The target is a Rieske (2Fe-2S) iron-sulfur domain protein from Planctomycetota.

Target sequence: MSSPNSSERTNPESPLGCGDDAVGPNGAPWRTVARVGEIAPATGKGFVVEGRLVAVFFDGSAHYAIDDFCPHQGAELHDGLVFDQSVTCRHHGWRFCLKTGRWIDGRRDGVEAYPVRVVGDEIQVAVPSS

Starting nanobody, numbered sequentially along its chain: EVQLLESGGGEVQPGGSLRLSCAASGFTLSDWPMSWYRQAPGKQREWVSVIMSSGTLFYAESVKGRFTISRDNAKNTLYLQMSSLRAEDTAVYYCAKPFLDGKGKQSDYWGQGTLVTVKP

A model of the two together, with the target as the first chain:
Amino acid sequence: MSSPNSSERTNPESPLGCGDDAVGPNGAPWRTVARVGEIAPATGKGFVVEGRLVAVFFDGSAHYAIDDFCPHQGAELHDGLVFDQSVTCRHHGWRFCLKTGRWIDGRRDGVEAYPVRVVGDEIQVAVPSS
Amino acid sequence: EVQLLESGGGEVQPGGSLRLSCAASGFTLSDWPMSWYRQAPGKQREWVSVIMSSGTLFYAESVKGRFTISRDNAKNTLYLQMSSLRAEDTAVYYCAKPFLDGKGKQSDYWGQGTLVTVKP
Repeated sequence: MSSPNSSERTNPESPLGCGDDAVGPNGAPWRTVARVGEIAPATGKGFVVEGRLVAVFFDGSAHYAIDDFCPHQGAELHDGLVFDQSVTCRHHGWRFCLKTGRWIDGRRDGVEAYPVRVVGDEIQVAVPSS
Repeated sequence: EVQLLESGGGEVQPGGSLRLSCAASGFTLSDWPMSWYRQAPGKQREWVSVIMSSGTLFYAESVKGRFTISRDNAKNTLYLQMSSLRAEDTAVYYCAKPFLDGKGKQSDYWGQGTLVTVKP
């Protein structure tokens, strides 16, 4: 998807003359996945970003990005039940923190969480290439 | 253990068609998102297509309208139907099953690949 040019406003948080606006804090380039409003509150949508399967959620206040498959048996996470900054996999009830990707009810690592930002009306994620 | 075996590659004229197969064992293929990737000589491996466990399909822009991903759950087999082939499609094609590695990072099991050569 091409990025729309909806506004000429610059991001005031960027350092003057020291641009790394092209990459997120994990060093990966930002990619636009959707526009604000395309992901309804308390829902998610799935995307393929740099070959990775990524779910992007909106909880009504903020956007989050995590892997879009449950490590247990591969079910998509983007259509899980969103509640209290977590997503519950519809098939086996595993819950993951949207901020961190941690498996909430377990003792193991969960899924990967990715940086997400909104620039103008674009929702962008930073996903390392595989 | 997870095993993936691609087949169906070969030489084809421009505009021709091929169907690739990936026989999977060690897991139920329909439970997982399953992808095709390709790697041309001297190039980085690139993603081609995925079928999600729900059956939802995604394609790289370079192959939309020409390639179709599908699966046969009874045979535990993934397919890639390729048509309108071009010289740029020459590559080794791989099927892939995702997993999370020991650090929680998304990675893939790969097959050995099958070579598709589109004559210039």

All structures and binding effects here are computed predictions that experiments would have to confirm.

We begin with S54->E, in the binder's CDR2, and the mutant is inferior by the score. The serine hydrogen-bonds to target E76 through both backbone and side chain. Glutamate cannot be placed reliably, but repulsion between neighbouring acids is a likely explanation. We keep the starting sequence as the working design.

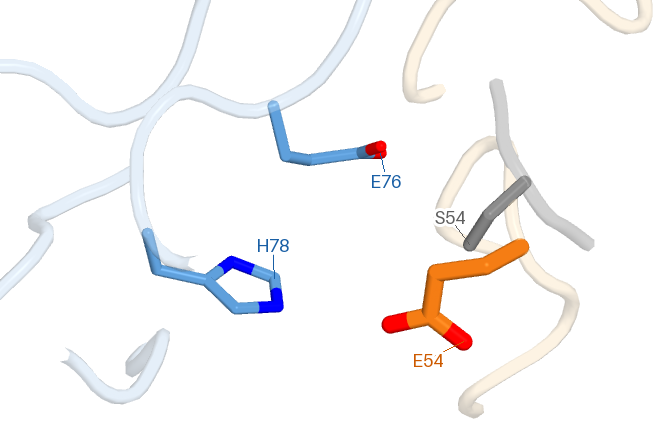
S54->E beside target E76 and H78, with the old side chain gray, the new one orange and target residues blue. Only one of the repeated predictions is pictured each time, with dashes for its possible hydrogen bonds; some don't hold up in repeat predictions, and the text doesn't count them.

In CDR3, Q106->W brings a large predicted loss. The glutamine rests against target R52 and F69 while hydrogen-bonding to D67 and the backbone of L53. Tryptophan has no dependable pose, and probably cannot reproduce that polar fit with its bulky ring.

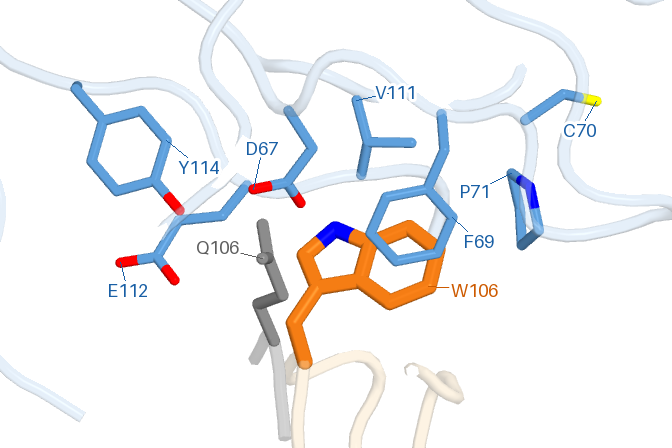
Q106->W overlaid on the earlier design's pose, near target D67, F69 and Y114.

With L100->W, also in CDR3, the modelled interface deteriorates. Leucine sits on a hydrophobic patch formed by target F69, P71 and V111. Tryptophan is hydrophobic too, so size may be the problem, although its placement is uncertain.

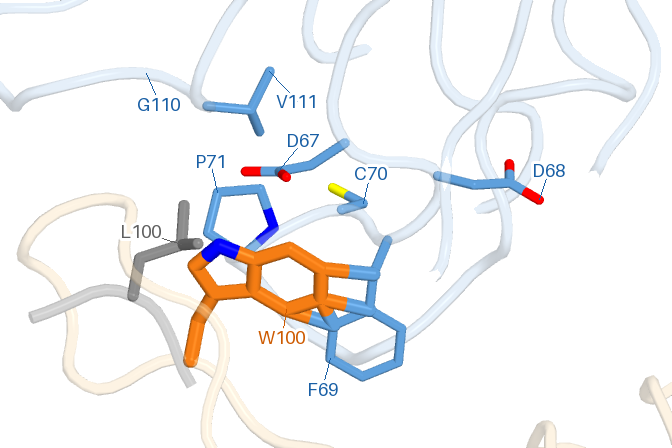
L100->W with target F69, P71 and V111.

Further along CDR3, D108->Y gives a predicted gain. Aspartate makes no lasting contact, whereas tyrosine hydrogen-bonds to the backbone of target G51 and leans on S130. Its longer reach appears to put an idle position to use, and this mutant becomes the working design.

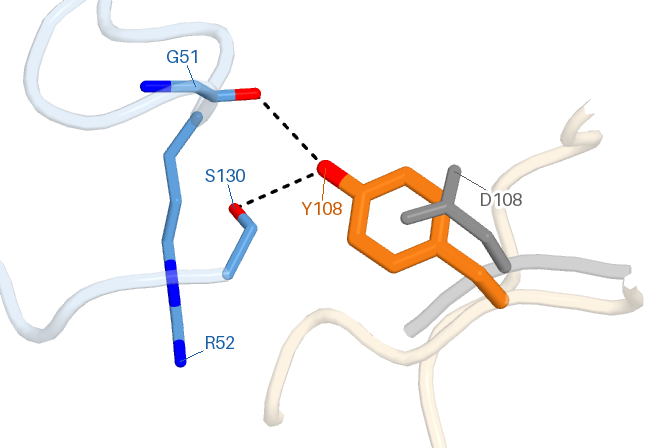
D108->Y near target G51, R52 and S130.

Turning to CDR1, D31->Q leaves the score essentially unchanged. Either residue only grazes target Q73, G74 and A75, so removing the charge presumably matters little. We keep aspartate.

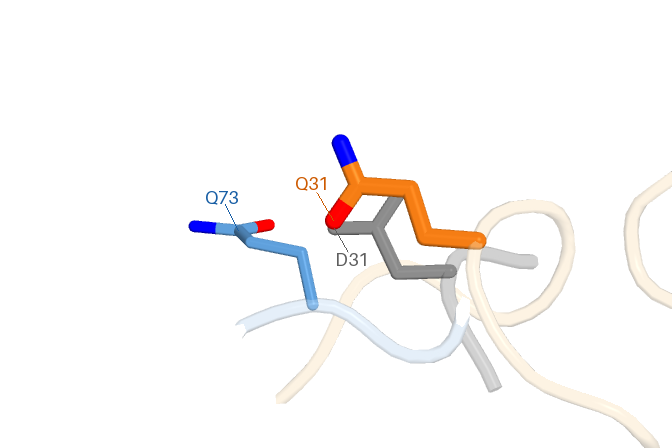
D31->Q beside target Q73.

Now take M52->H, in CDR2: the modelled interface improves. Methionine lies against target L53 and E76, while histidine lies against E76 and H78, polar neighbours that may suit its ring better.

The surroundings shift too. Binder D31 and S53 gain backbone hydrogen bonds to target A75 and E76, respectively, and binder P33 trades target G74 for E76. Meanwhile, binder W47 loses target G51, and binder S54 loses its side-chain bond to E76. The benefit may therefore extend beyond the histidine itself. We carry H52 forward with Y108.

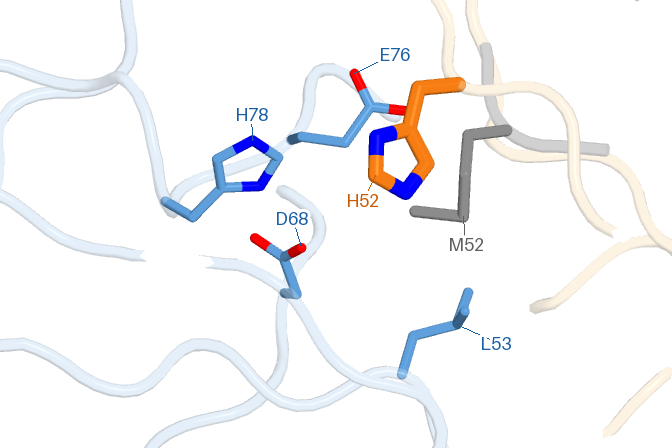
M52->H among target L53, E76 and H78.

The CDR1 mutant P33->Y is far inferior by the score. Proline nestles against target L53, F69 and E76, and tyrosine finds no trustworthy placement. It may crowd this spot, and losing proline's rigidity could also unsettle the loop.

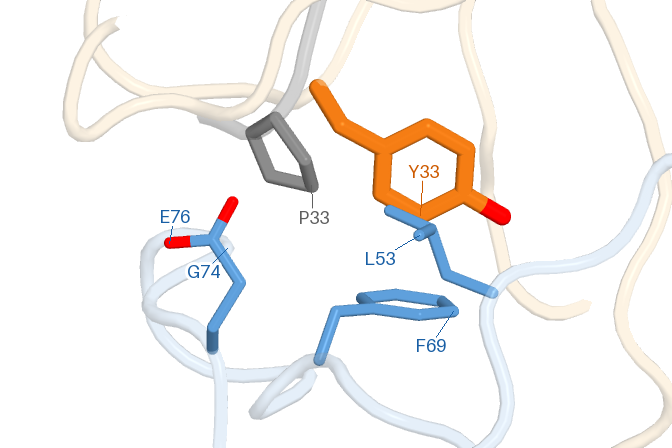
P33->Y with target L53, F69, G74 and E76.

For F99->R, in CDR3, the predicted loss is large. Phenylalanine only brushes target F69, and arginine's position is unresolved, so the contacts do not explain the result. Perhaps the aromatic ring supports the shape of the binder's own loop.

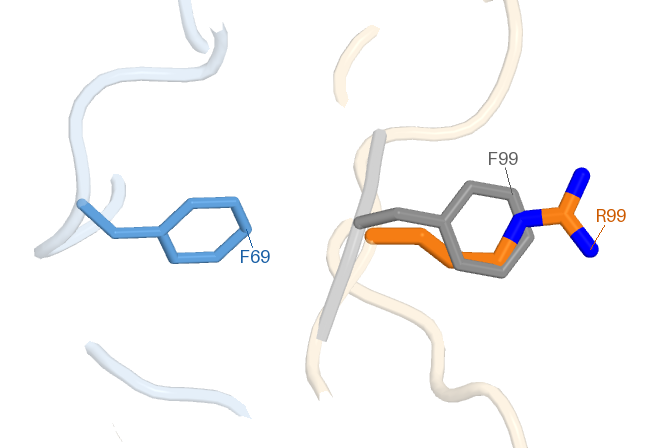
F99->R overlaid on the earlier design's pose, beside target F69.

With Y108->E, the modelled interface deteriorates sharply. This CDR3 tyrosine hydrogen-bonds to the backbone of target G51. Glutamate has no reliable pose, but both acids tried here fare worse than tyrosine, suggesting that the site prefers an uncharged ring bearing a hydrogen-bond donor. Y108 stays.

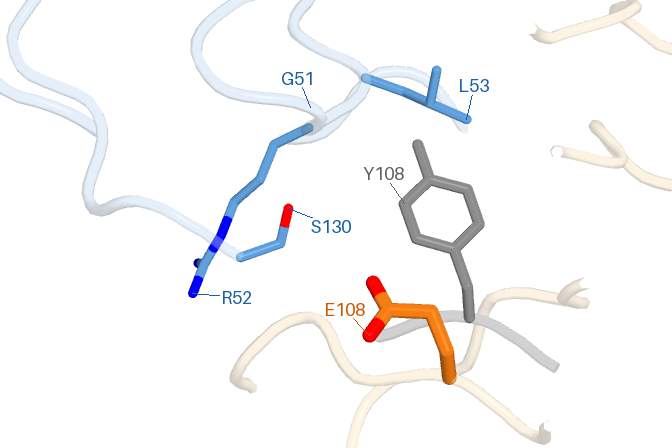
Y108->E near target G51, R52 and S130.

Back in CDR2, V50->Y produces a predicted loss. Valine merely skims target V48 and L53, while tyrosine makes fuller contact with V48. That contact does not account for the decline; accommodating the larger ring may carry a cost. We retain valine.

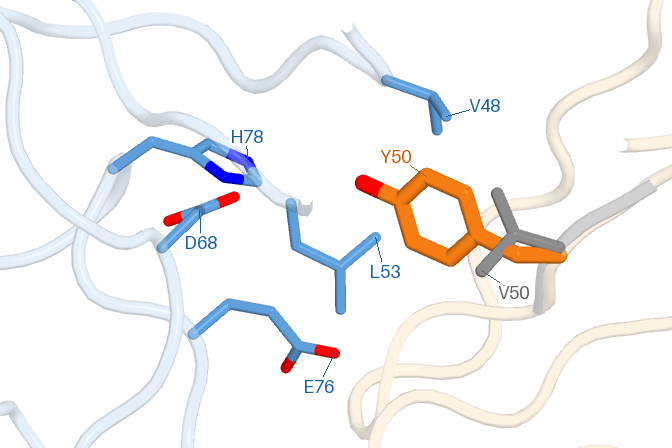
V50->Y with target V48, L53 and H78.

The mutant F58->L, also in CDR2, is superior by the score. Phenylalanine touches target V48 in the starting design but has no steady partner in the working design. Leucine settles against target F47, possibly because a smaller, flexible hydrophobic group fits this strand better.

Elsewhere, binder S54 recovers its backbone and side-chain hydrogen bonds to target E76, and binder P33 returns from E76 to G74. Binder D31 gives up its bond to target A75, and binder S53 its side-chain bond to E76. L58 joins H52 and Y108 in the working design.

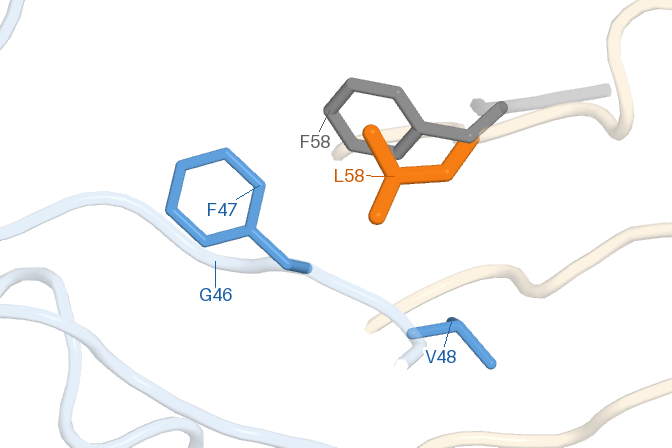
F58->L beside target G46, F47 and V48.

In CDR1, D31->Y comes out about level with the working design. Tyrosine rests on target Q73, where aspartate makes only glancing contact with the loop. As with glutamine earlier, this position seems tolerant but offers little, so D31 remains.

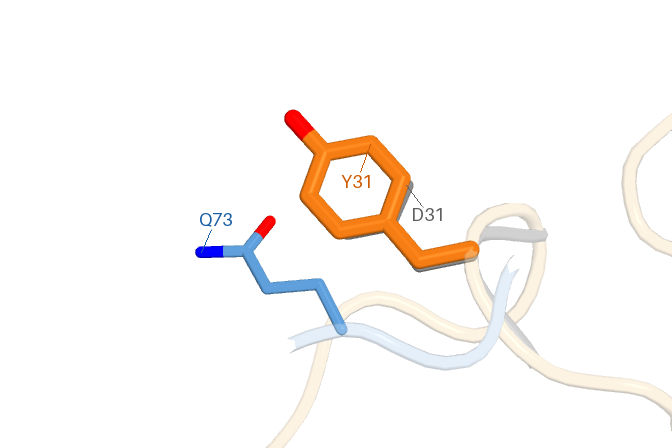
D31->Y beside target Q73.

The CDR2 mutation S53->R makes no appreciable difference to the score. Arginine preserves serine's backbone hydrogen bond to target E76, bonds to the backbone and side chain of Q73, and lies against A75 and H91. The cost of ordering and desolvating a long, charged side chain may cancel those additions. We keep serine.

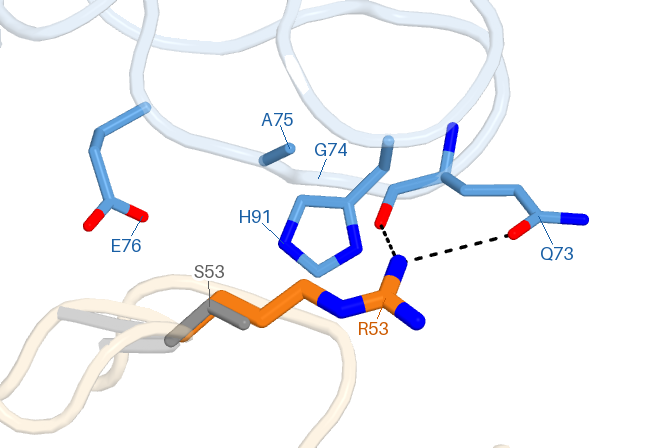
S53->R among target Q73, A75, E76 and H91.

Returning to CDR3, Q106->R causes a steep predicted loss. In the working design, glutamine fits among target R52, L53, D67 and F69, hydrogen-bonding to D67 and the L53 backbone. Arginine could in principle pair with D67, but no convincing pose emerges. Its length, or its charge near target R52, may be the obstacle.

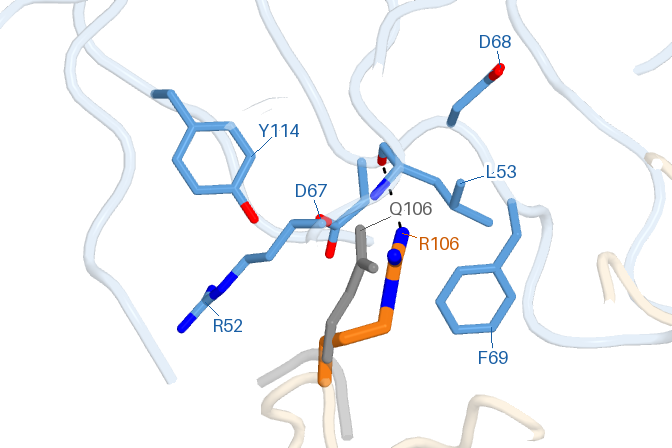
Q106->R with target R52, L53, D67 and F69.

At the same position, Q106->N is markedly inferior by the score. Asparagine still touches target R52, D67 and F69, keeps the hydrogen bond to D67 and adds one from its backbone to E112, but it loses L53 entirely.

Elsewhere, binder H52 and P98 lose target H78 and L53, respectively. Binder Y108 regains target S130, and binder S53 bonds to target E76 through its side chain instead of its backbone. Taken with tryptophan and arginine, this suggests that the site needs both glutamine's amide and its particular length. Q106 stays.

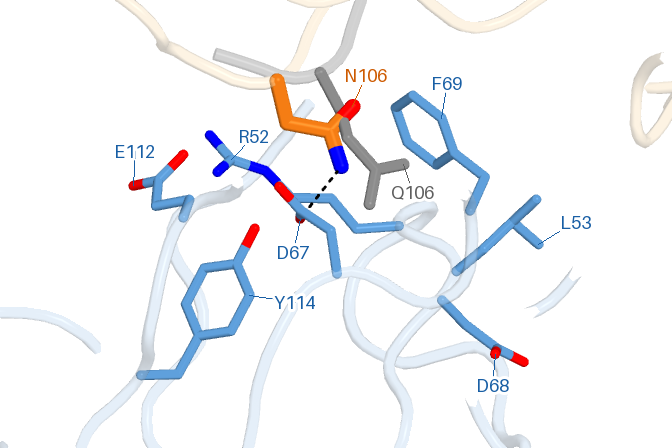
Q106->N with target R52, L53, D67, F69 and E112.

The best design overall is thus M52->H + F58->L + D108->Y. It is far superior to the start by the score, and its interface is predicted with confidence.

Final sequence: EVQLLESGGGEVQPGGSLRLSCAASGFTLSDWPMSWYRQAPGKQREWVSVIHSSGTLLYAESVKGRFTISRDNAKNTLYLQMSSLRAEDTAVYYCAKPFLDGKGKQSYYWGQGTLVTVKP

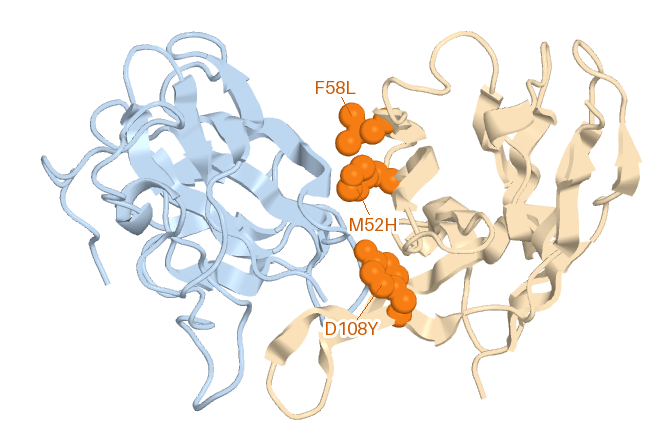
The whole final complex, with the target pale blue, the binder pale orange and the mutated side chains as orange spheres.

So what does this target want from a binder? The predictions favor a hydrophobic cluster around target F69, supplied by binder W32, P33, P98 and L100. Beside it, they favor glutamine at binder position 106, bridging target D67 and the L53 backbone, while binder K105 forms a salt bridge with target E112.

Around target E76, the favored arrangement is polar, with histidine at binder position 52, serine at 54 and a backbone hydrogen bond from 53. Binder Y37 and Y108 hydrogen-bond to the target's G51 backbone, and binder W47 and L58 cover target V48 and F47.

On the binder, the predictions argue against acids at 54 and 108, large aromatics at 33, 50 and 100, arginine at 99, and every tested replacement of Q106. Extra contacts from positions 31 and 53 bring no clear predicted gain, so touching more of this target is not enough on its own.